The target was an HNH endonuclease family protein from Streptomyces.

Target sequence: MTSRGGHHPCCCRRRPCNGCNTRAEVLLTEAVTAPAVGPNCVLTGGVWYSPYDDQYLDSTRKLDVDHLVPLAEAWDSGASAWTPAEREAYANDLDDPRALIAVSAASNRSKADKDPSTWMPPHAGYRCQYLTDWIADKIRYGLTVDPAEHTALTEGLAHCPDQPVTVTLAR

Starting minibinder sequence: EAEALYERARREDASLTAGGITLDARTPTLRFENPRIALEFLIAMSERIAESDAPFSPEELFELLASGAFRSAFGDPRIERLR

Co-folded model of the target and the binder:
Amino acid sequence: MTSRGGHHPCCCRRRPCNGCNTRAEVLLTEAVTAPAVGPNCVLTGGVWYSPYDDQYLDSTRKLDVDHLVPLAEAWDSGASAWTPAEREAYANDLDDPRALIAVSAASNRSKADKDPSTWMPPHAGYRCQYLTDWIADKIRYGLTVDPAEHTALTEGLAHCPDQPVTVTLAR
Amino acid sequence: EAEALYERARREDASLTAGGITLDARTPTLRFENPRIALEFLIAMSERIAESDAPFSPEELFELLASGAFRSAFGDPRIERLR
């Protein structure tokens, strides 16, 4: 039996199949104008939208791929008890678009590892989605909420639209 | 009791629903009618984790759904058949 034309089982969402790392995979997925992919997954061209600060960016050097719920926050809210493999899965979650987001480096620097009680996106039109995604990510991974964070979430969602939220549990 | 209901839902390829929350037992997927209900669930989950002093797991999900606190907030879970 000869090979079937070079088909490899591509694990796709759980393992990069194209030599691209997690950052590159998010950038490819979230581009509003697709970049070209060269050897070793070097990206050229492309345009991205940063919802944190409502900016279009035309260089990957101006972008960070942000964990919407930061790694430090995950550690503090339950990930310190996980195995290293489980923390790696959190860090590299390509299966939920709410986990990792391409944003301007400037807005990501302002956010750092803060939670909604200490930082919200400067783009006001994104705040309802940001808070919803924060909640979804914490449910997805079974992460806890402290009192200041709870207050900020409650107050921030008070006037947000009613829209369904679907969460597939990772753990 | 909670495990029996969850196991029945999984066996019947059905979902559990309560108070604007729907759980697909096979691919544990939760659907919330709006973000404020999702927040209420997150807080209940967070308090359950703090109370048990244990990491959240799929087994803890059934116990949360069956808990008195959950039922007070969201009503009794019931099986919802998918067609």

All structures and changes in binding described here were predicted, not measured.

The first candidate carried L39Y and was predicted to leave affinity about where it was in the starting design, the initial reference. In binder helix 2, L39 lay against target residues I135, L153, T154 and L157. Tyrosine kept these contacts and added hydrogen bonds to target H150, while binder P35 lost contact with target L157. The site thus accommodated a larger ring without evident benefit, and L39 was retained.

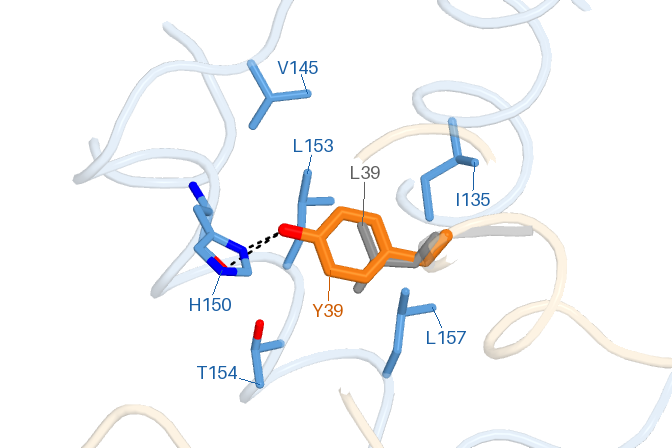
L39Y near target I135, H150, L153 and L157, with the old side chain in gray, the new one in orange and target residues in blue. Dashes in these pictures mark polar contacts in a single prediction; a bond that most other predictions lack is treated as absent in the text.

Compared with the reference, M45Q/A50R/L61V gave better predicted binding. In helix 2, M45 had rested on target I139 and G142. Glutamine stayed against G142 and hydrogen-bonded to the target backbone at K138 and L143, where a helix gives way to a loop. R50 reached the backbone of target V145, which alanine had not, while V61 in helix 3 gave up a marginal contact with target L169. Satisfying exposed backbone groups plausibly helped, although no replacement was tested alone. This candidate became the reference.

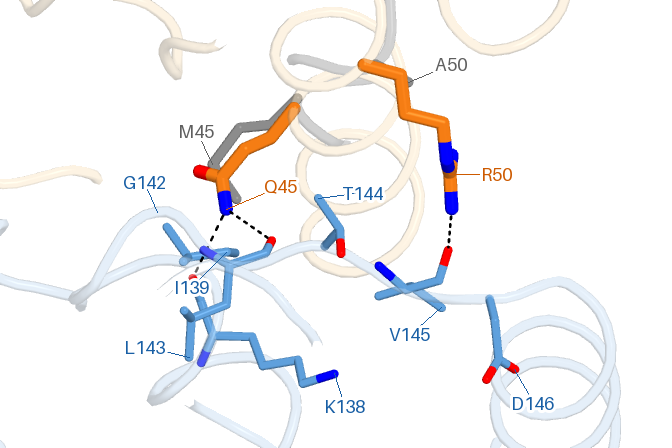
M45Q and A50R near target K138, G142, L143 and V145.

Modelling suggested that P28A/P35H/F41Y did not affect recognition of the target. The loop residue A28 kept the backbone hydrogen bond to target L169 but lost proline's packing there. In helix 2, H35 exchanged target T132 and V165 for C160, D162 and a backbone bond to Q163, and Y41 touched target I139 as phenylalanine had. Gains and losses may have cancelled, and the reference was kept.

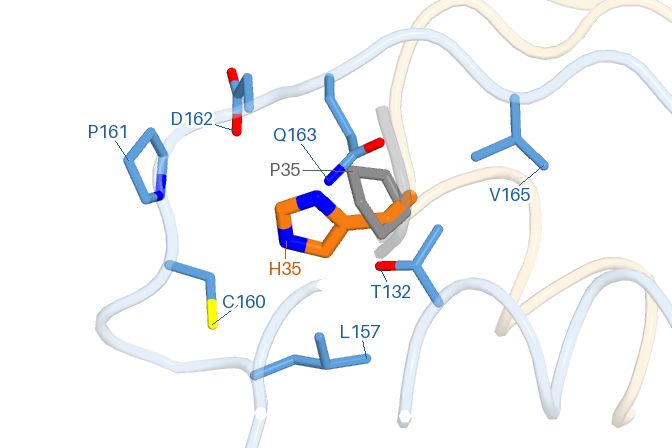
P35H near target T132, L157, D162, Q163 and V165.

For N34T, the computed result was essentially unchanged binding. Asparagine and threonine, both small and polar, each lay against target D162 from the loop preceding helix 2. Binder R31 lost its contact with target T166 at no apparent cost. The replacement was not adopted.

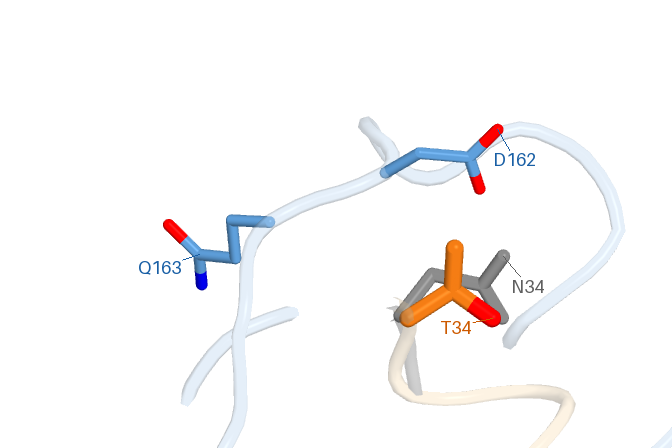
N34T beside target D162 and Q163.

With the reference as the baseline, T29I/P35M/Q45V held predicted affinity level. In strand 3, I29 still touched target T168 but lacked the hydroxyl to hydrogen-bond with it. M35 shifted toward target C160, D162 and Q163, much as histidine had. V45 lost glutamine's contacts altogether, while binder F56 gained contacts with target Y141, G142 and L169. That nonpolar packing may have offset the missing hydrogen bonds. The reference stood.

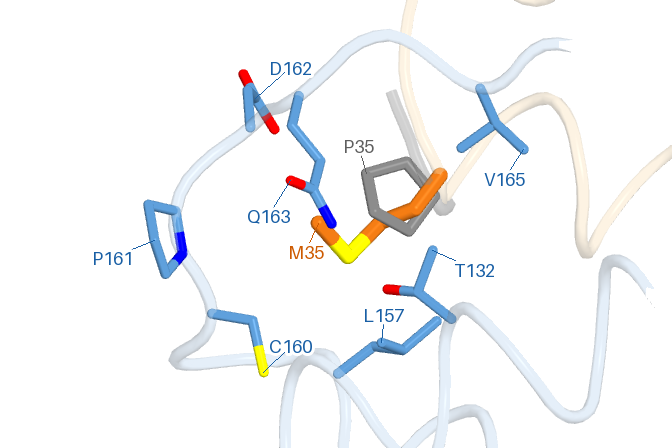
P35M near target L157, C160, D162 and Q163.

P28E/L30M/F32I was judged neutral for predicted binding. These positions, in and just before strand 3, kept their backbone hydrogen bonds to target L169, V167 and V165, respectively. M30 preserved leucine's contact with L169, but E28 lost proline's, and the smaller I32 no longer reached target I139 or V167. Strand pairing depends on main-chain atoms, which probably explains the tolerance. None of these replacements was carried forward.

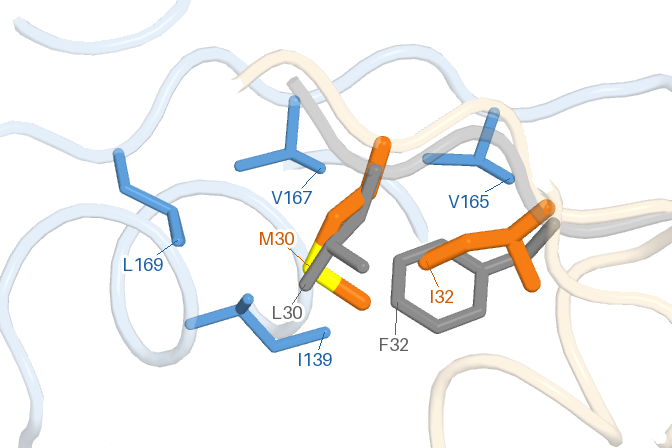
F32I and L30M near target I139, V165, V167 and L169.

With L30R/P35R/F41S, affinity was expected to decrease. R30 retained the strand pairing and the contact with target L169, and R35 added hydrogen bonds to target T132, P161 and Q163. S41, however, no longer reached target I139, and binder P28, T29 and P55 lost packing contacts. Uncovering I139 or placing charge beside nonpolar residues may have outweighed the new bonds, but these effects were not separated. The candidate was discarded.

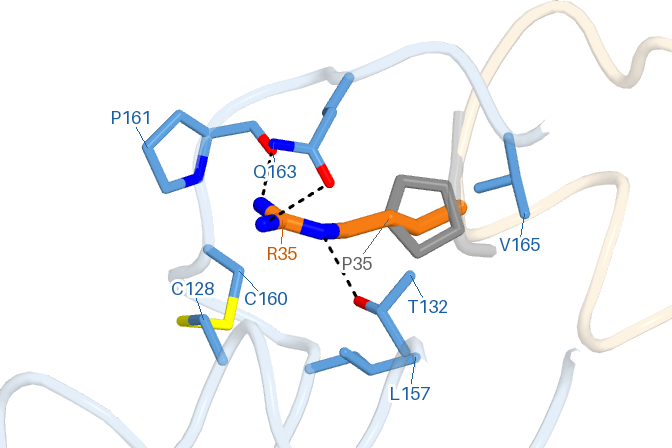
P35R near target T132, L157, P161 and Q163.

F41M/I43T/S46H, all in helix 2, was computed to be about equivalent to the reference. Methionine maintained the contact with target I139. T43 replaced isoleucine's packing against target V145 and H150 with a hydrogen bond to H150. H46 kept serine's contact with target T144 and its bond to the V145 backbone, and also leaned on V145, although binder R50 lost its own bond there. The same surface remained engaged by different means, and the reference was unchanged.

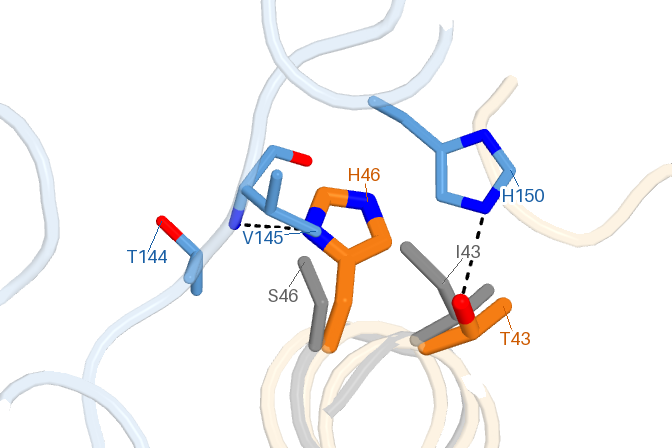
S46H and I43T near target T144, V145 and H150.

The model indicated that L30I/E33K/Q45R hindered recognition of the target. I30 reproduced leucine's contacts with target V167 and L169, and loop position 33 remained peripheral despite its reversed charge. The clearest change was at R45, which lost the bonds to the target K138 and L143 backbone and only grazed G142. This made it a likely contributor, though not an isolated one. The candidate was set aside.

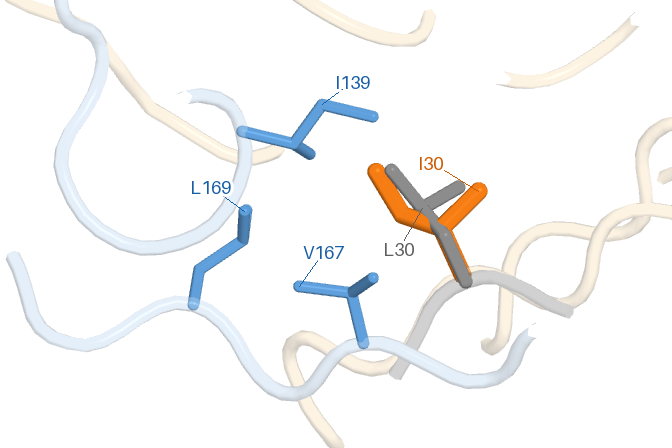
L30I near target I139, V167 and L169.

For Q45R alone, the prediction was poorer binding. Arginine hydrogen-bonded to the backbone of target I139 in place of glutamine's bonds to K138 and L143. Binder F56 gained contacts, but T29, L30 and F32 lost packing along the target strand. This replacement was therefore enough to explain a decline, perhaps because a long cation fitted poorly near target K138. Q45 was retained.

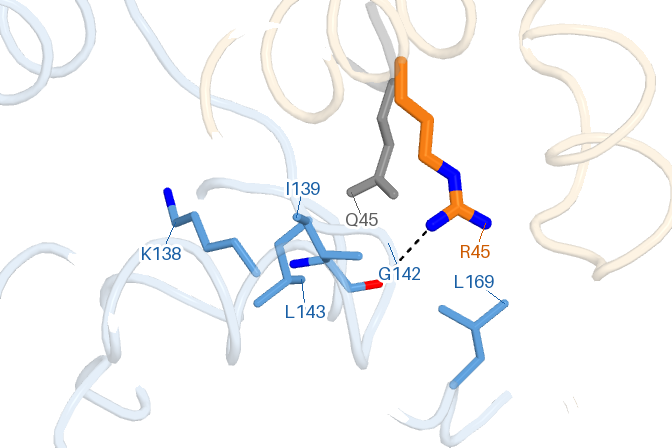
Q45R near target K138, I139, G142 and L143.

Relative to the reference, Q45K lowered predicted affinity. Lysine made no persistent contact with the target, and binder T29, F32 and P55 lost packing. Valine had also lacked glutamine's hydrogen bonds without a net penalty, albeit alongside other replacements. The results for lysine and arginine thus pointed to positive charge or length as a liability beyond the missing bonds. Glutamine again stayed.

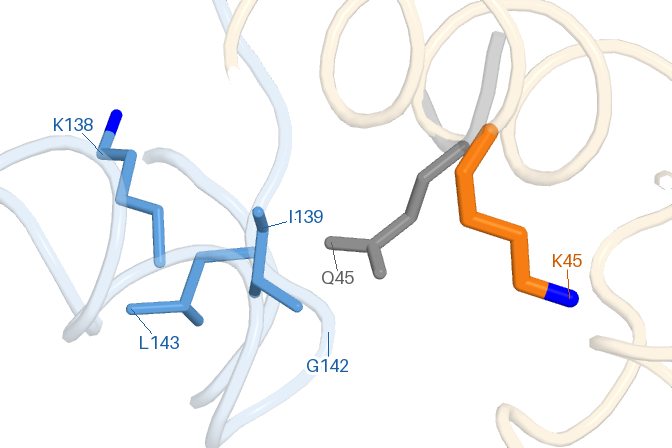
Q45K near target K138, I139, G142 and L143.

E33W/R36L/R50A was rated neutral for modelled binding. W33 only brushed target Q163 and P164. In helix 2, L36 settled against target L157, giving up arginine's salt bridge to D162 and its bonds to the L157 and C160 backbone. A50 lost the bond to target V145. Binder N34 gained a hydrogen bond to target D162, which may have compensated in part. Neither arginine appeared indispensable, but the reference was kept.

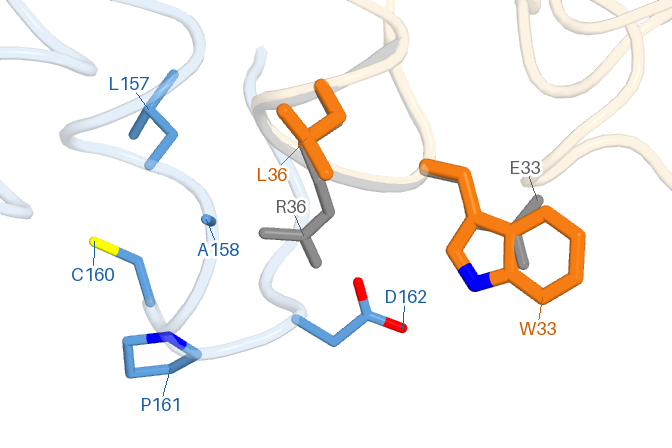
R36L and E33W near target L157, C160 and D162.

On introducing L42H/I43T/S46F into helix 2, affinity was predicted to fall. L42 had sat among target I135, K138, I139 and V145. Histidine lost I135 and bonded to the target L143 backbone, while binder Q45 lost its bond to K138. F46 still touched target T144 but could not hydrogen-bond to V145. T43 again bonded to target H150, as in an earlier neutral candidate. A polar ring in the hydrophobic site at 42, or the lost bond at 46, was therefore the likelier cause. The candidate was rejected.

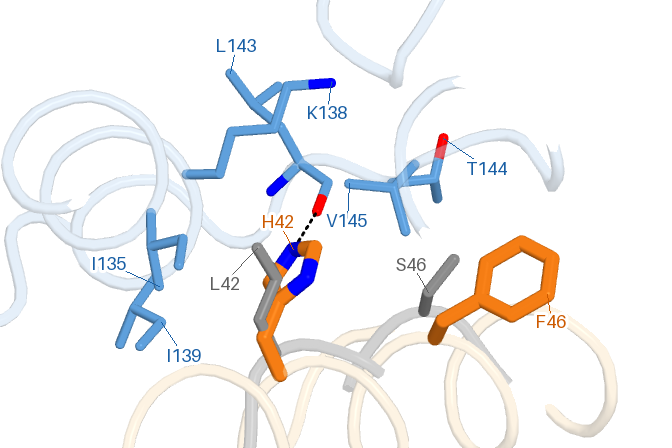
L42H and S46F near target I135, K138, I139, T144 and V145.

Against the reference, E33A produced equivalent predicted binding. Both glutamate and alanine only skirted target D162, Q163 and P164, so this loop side chain seemed to contribute little. E33 remained in place.

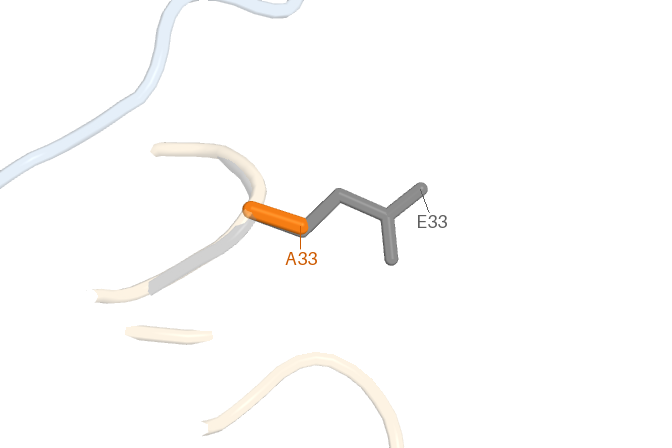
E33A, with no target residue close enough to be drawn.

The model suggested that R31G/N34A/F41S weakened recognition of the target. G31 largely lost arginine's contact with target T166, whereas A34 still touched target D162. S41 again left target I139, and binder R36 lost its bonds to the target backbone. Glycine may have loosened strand 3, and F41S had now appeared in two declining candidates, but neither replacement was isolated. The reference was retained.

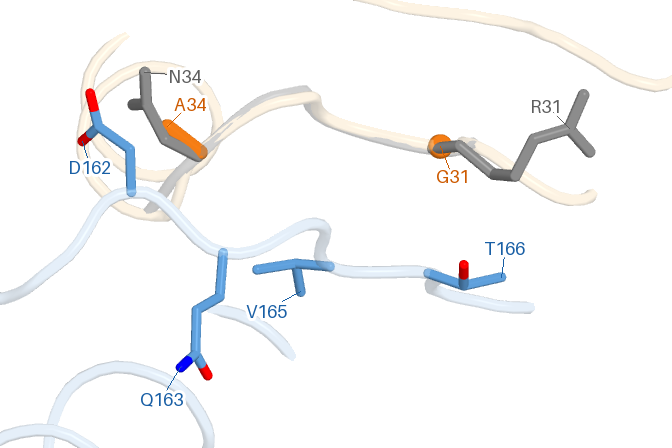
N34A and R31G near target D162, Q163, V165 and T166.

The predicted outcome of A66L was improved binding. Neither alanine nor leucine at this helix 3 position made a lasting contact with the target, so the contacts did not explain the gain. Better packing within the binder was one untested possibility. This candidate became the reference.

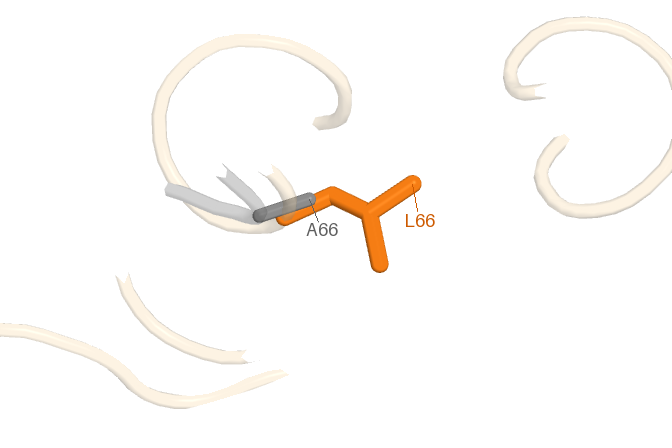
A66L, with no target residue near enough to be shown.

The best design overall carried M45Q/A50R/L61V/A66L. It was predicted to bind better than the starting design, with a confidently modelled interface, although the R50 hydrogen bond did not persist in that structure.

Final sequence: EAEALYERARREDASLTAGGITLDARTPTLRFENPRIALEFLIAQSERIRESDAPFSPEEVFELLLSGAFRSAFGDPRIERLR

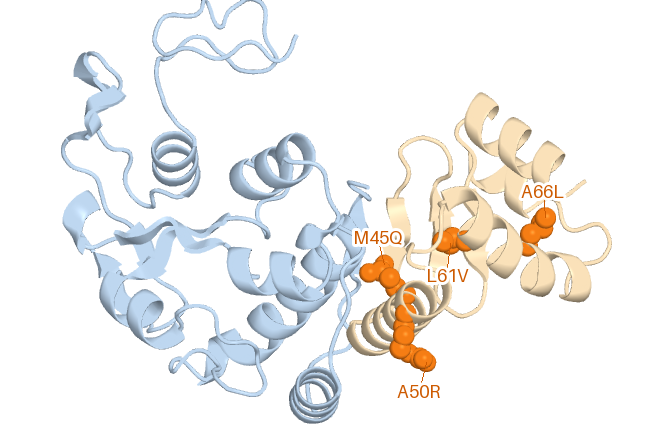
The final complex, with the target in pale blue, the binder in pale orange and side chains that differ from the start as orange spheres.

Overall, the predictions favored a binder that paired a strand with the target and laid a helix across the adjacent hydrophobic surface. Binder positions 28, 30 and 32 supplied backbone hydrogen bonds to target L169, V167 and V165 and tolerated several side chains. In helix 2, L39 and L42 covered the surface around target I135, with tyrosine also accepted at 39. Position 41 appeared to need a large, mostly nonpolar side chain (phenylalanine, tyrosine or methionine) against target I139.

At the target loop from G142 to V145, the predictions favored neutral polar groups able to bond to the backbone: glutamine at binder position 45, and serine or histidine at 46. Positions 33 to 36 were more permissive, and extra hydrogen bonds did not by themselves ensure a gain. Leucine was preferred to alanine at 66, outside the interface. The clearest residues to avoid were arginine and lysine at 45. Serine at 41, glycine at 31, histidine at 42, phenylalanine at 46 and arginine at 30 or 35 were also suspect, though each was tested only in combination.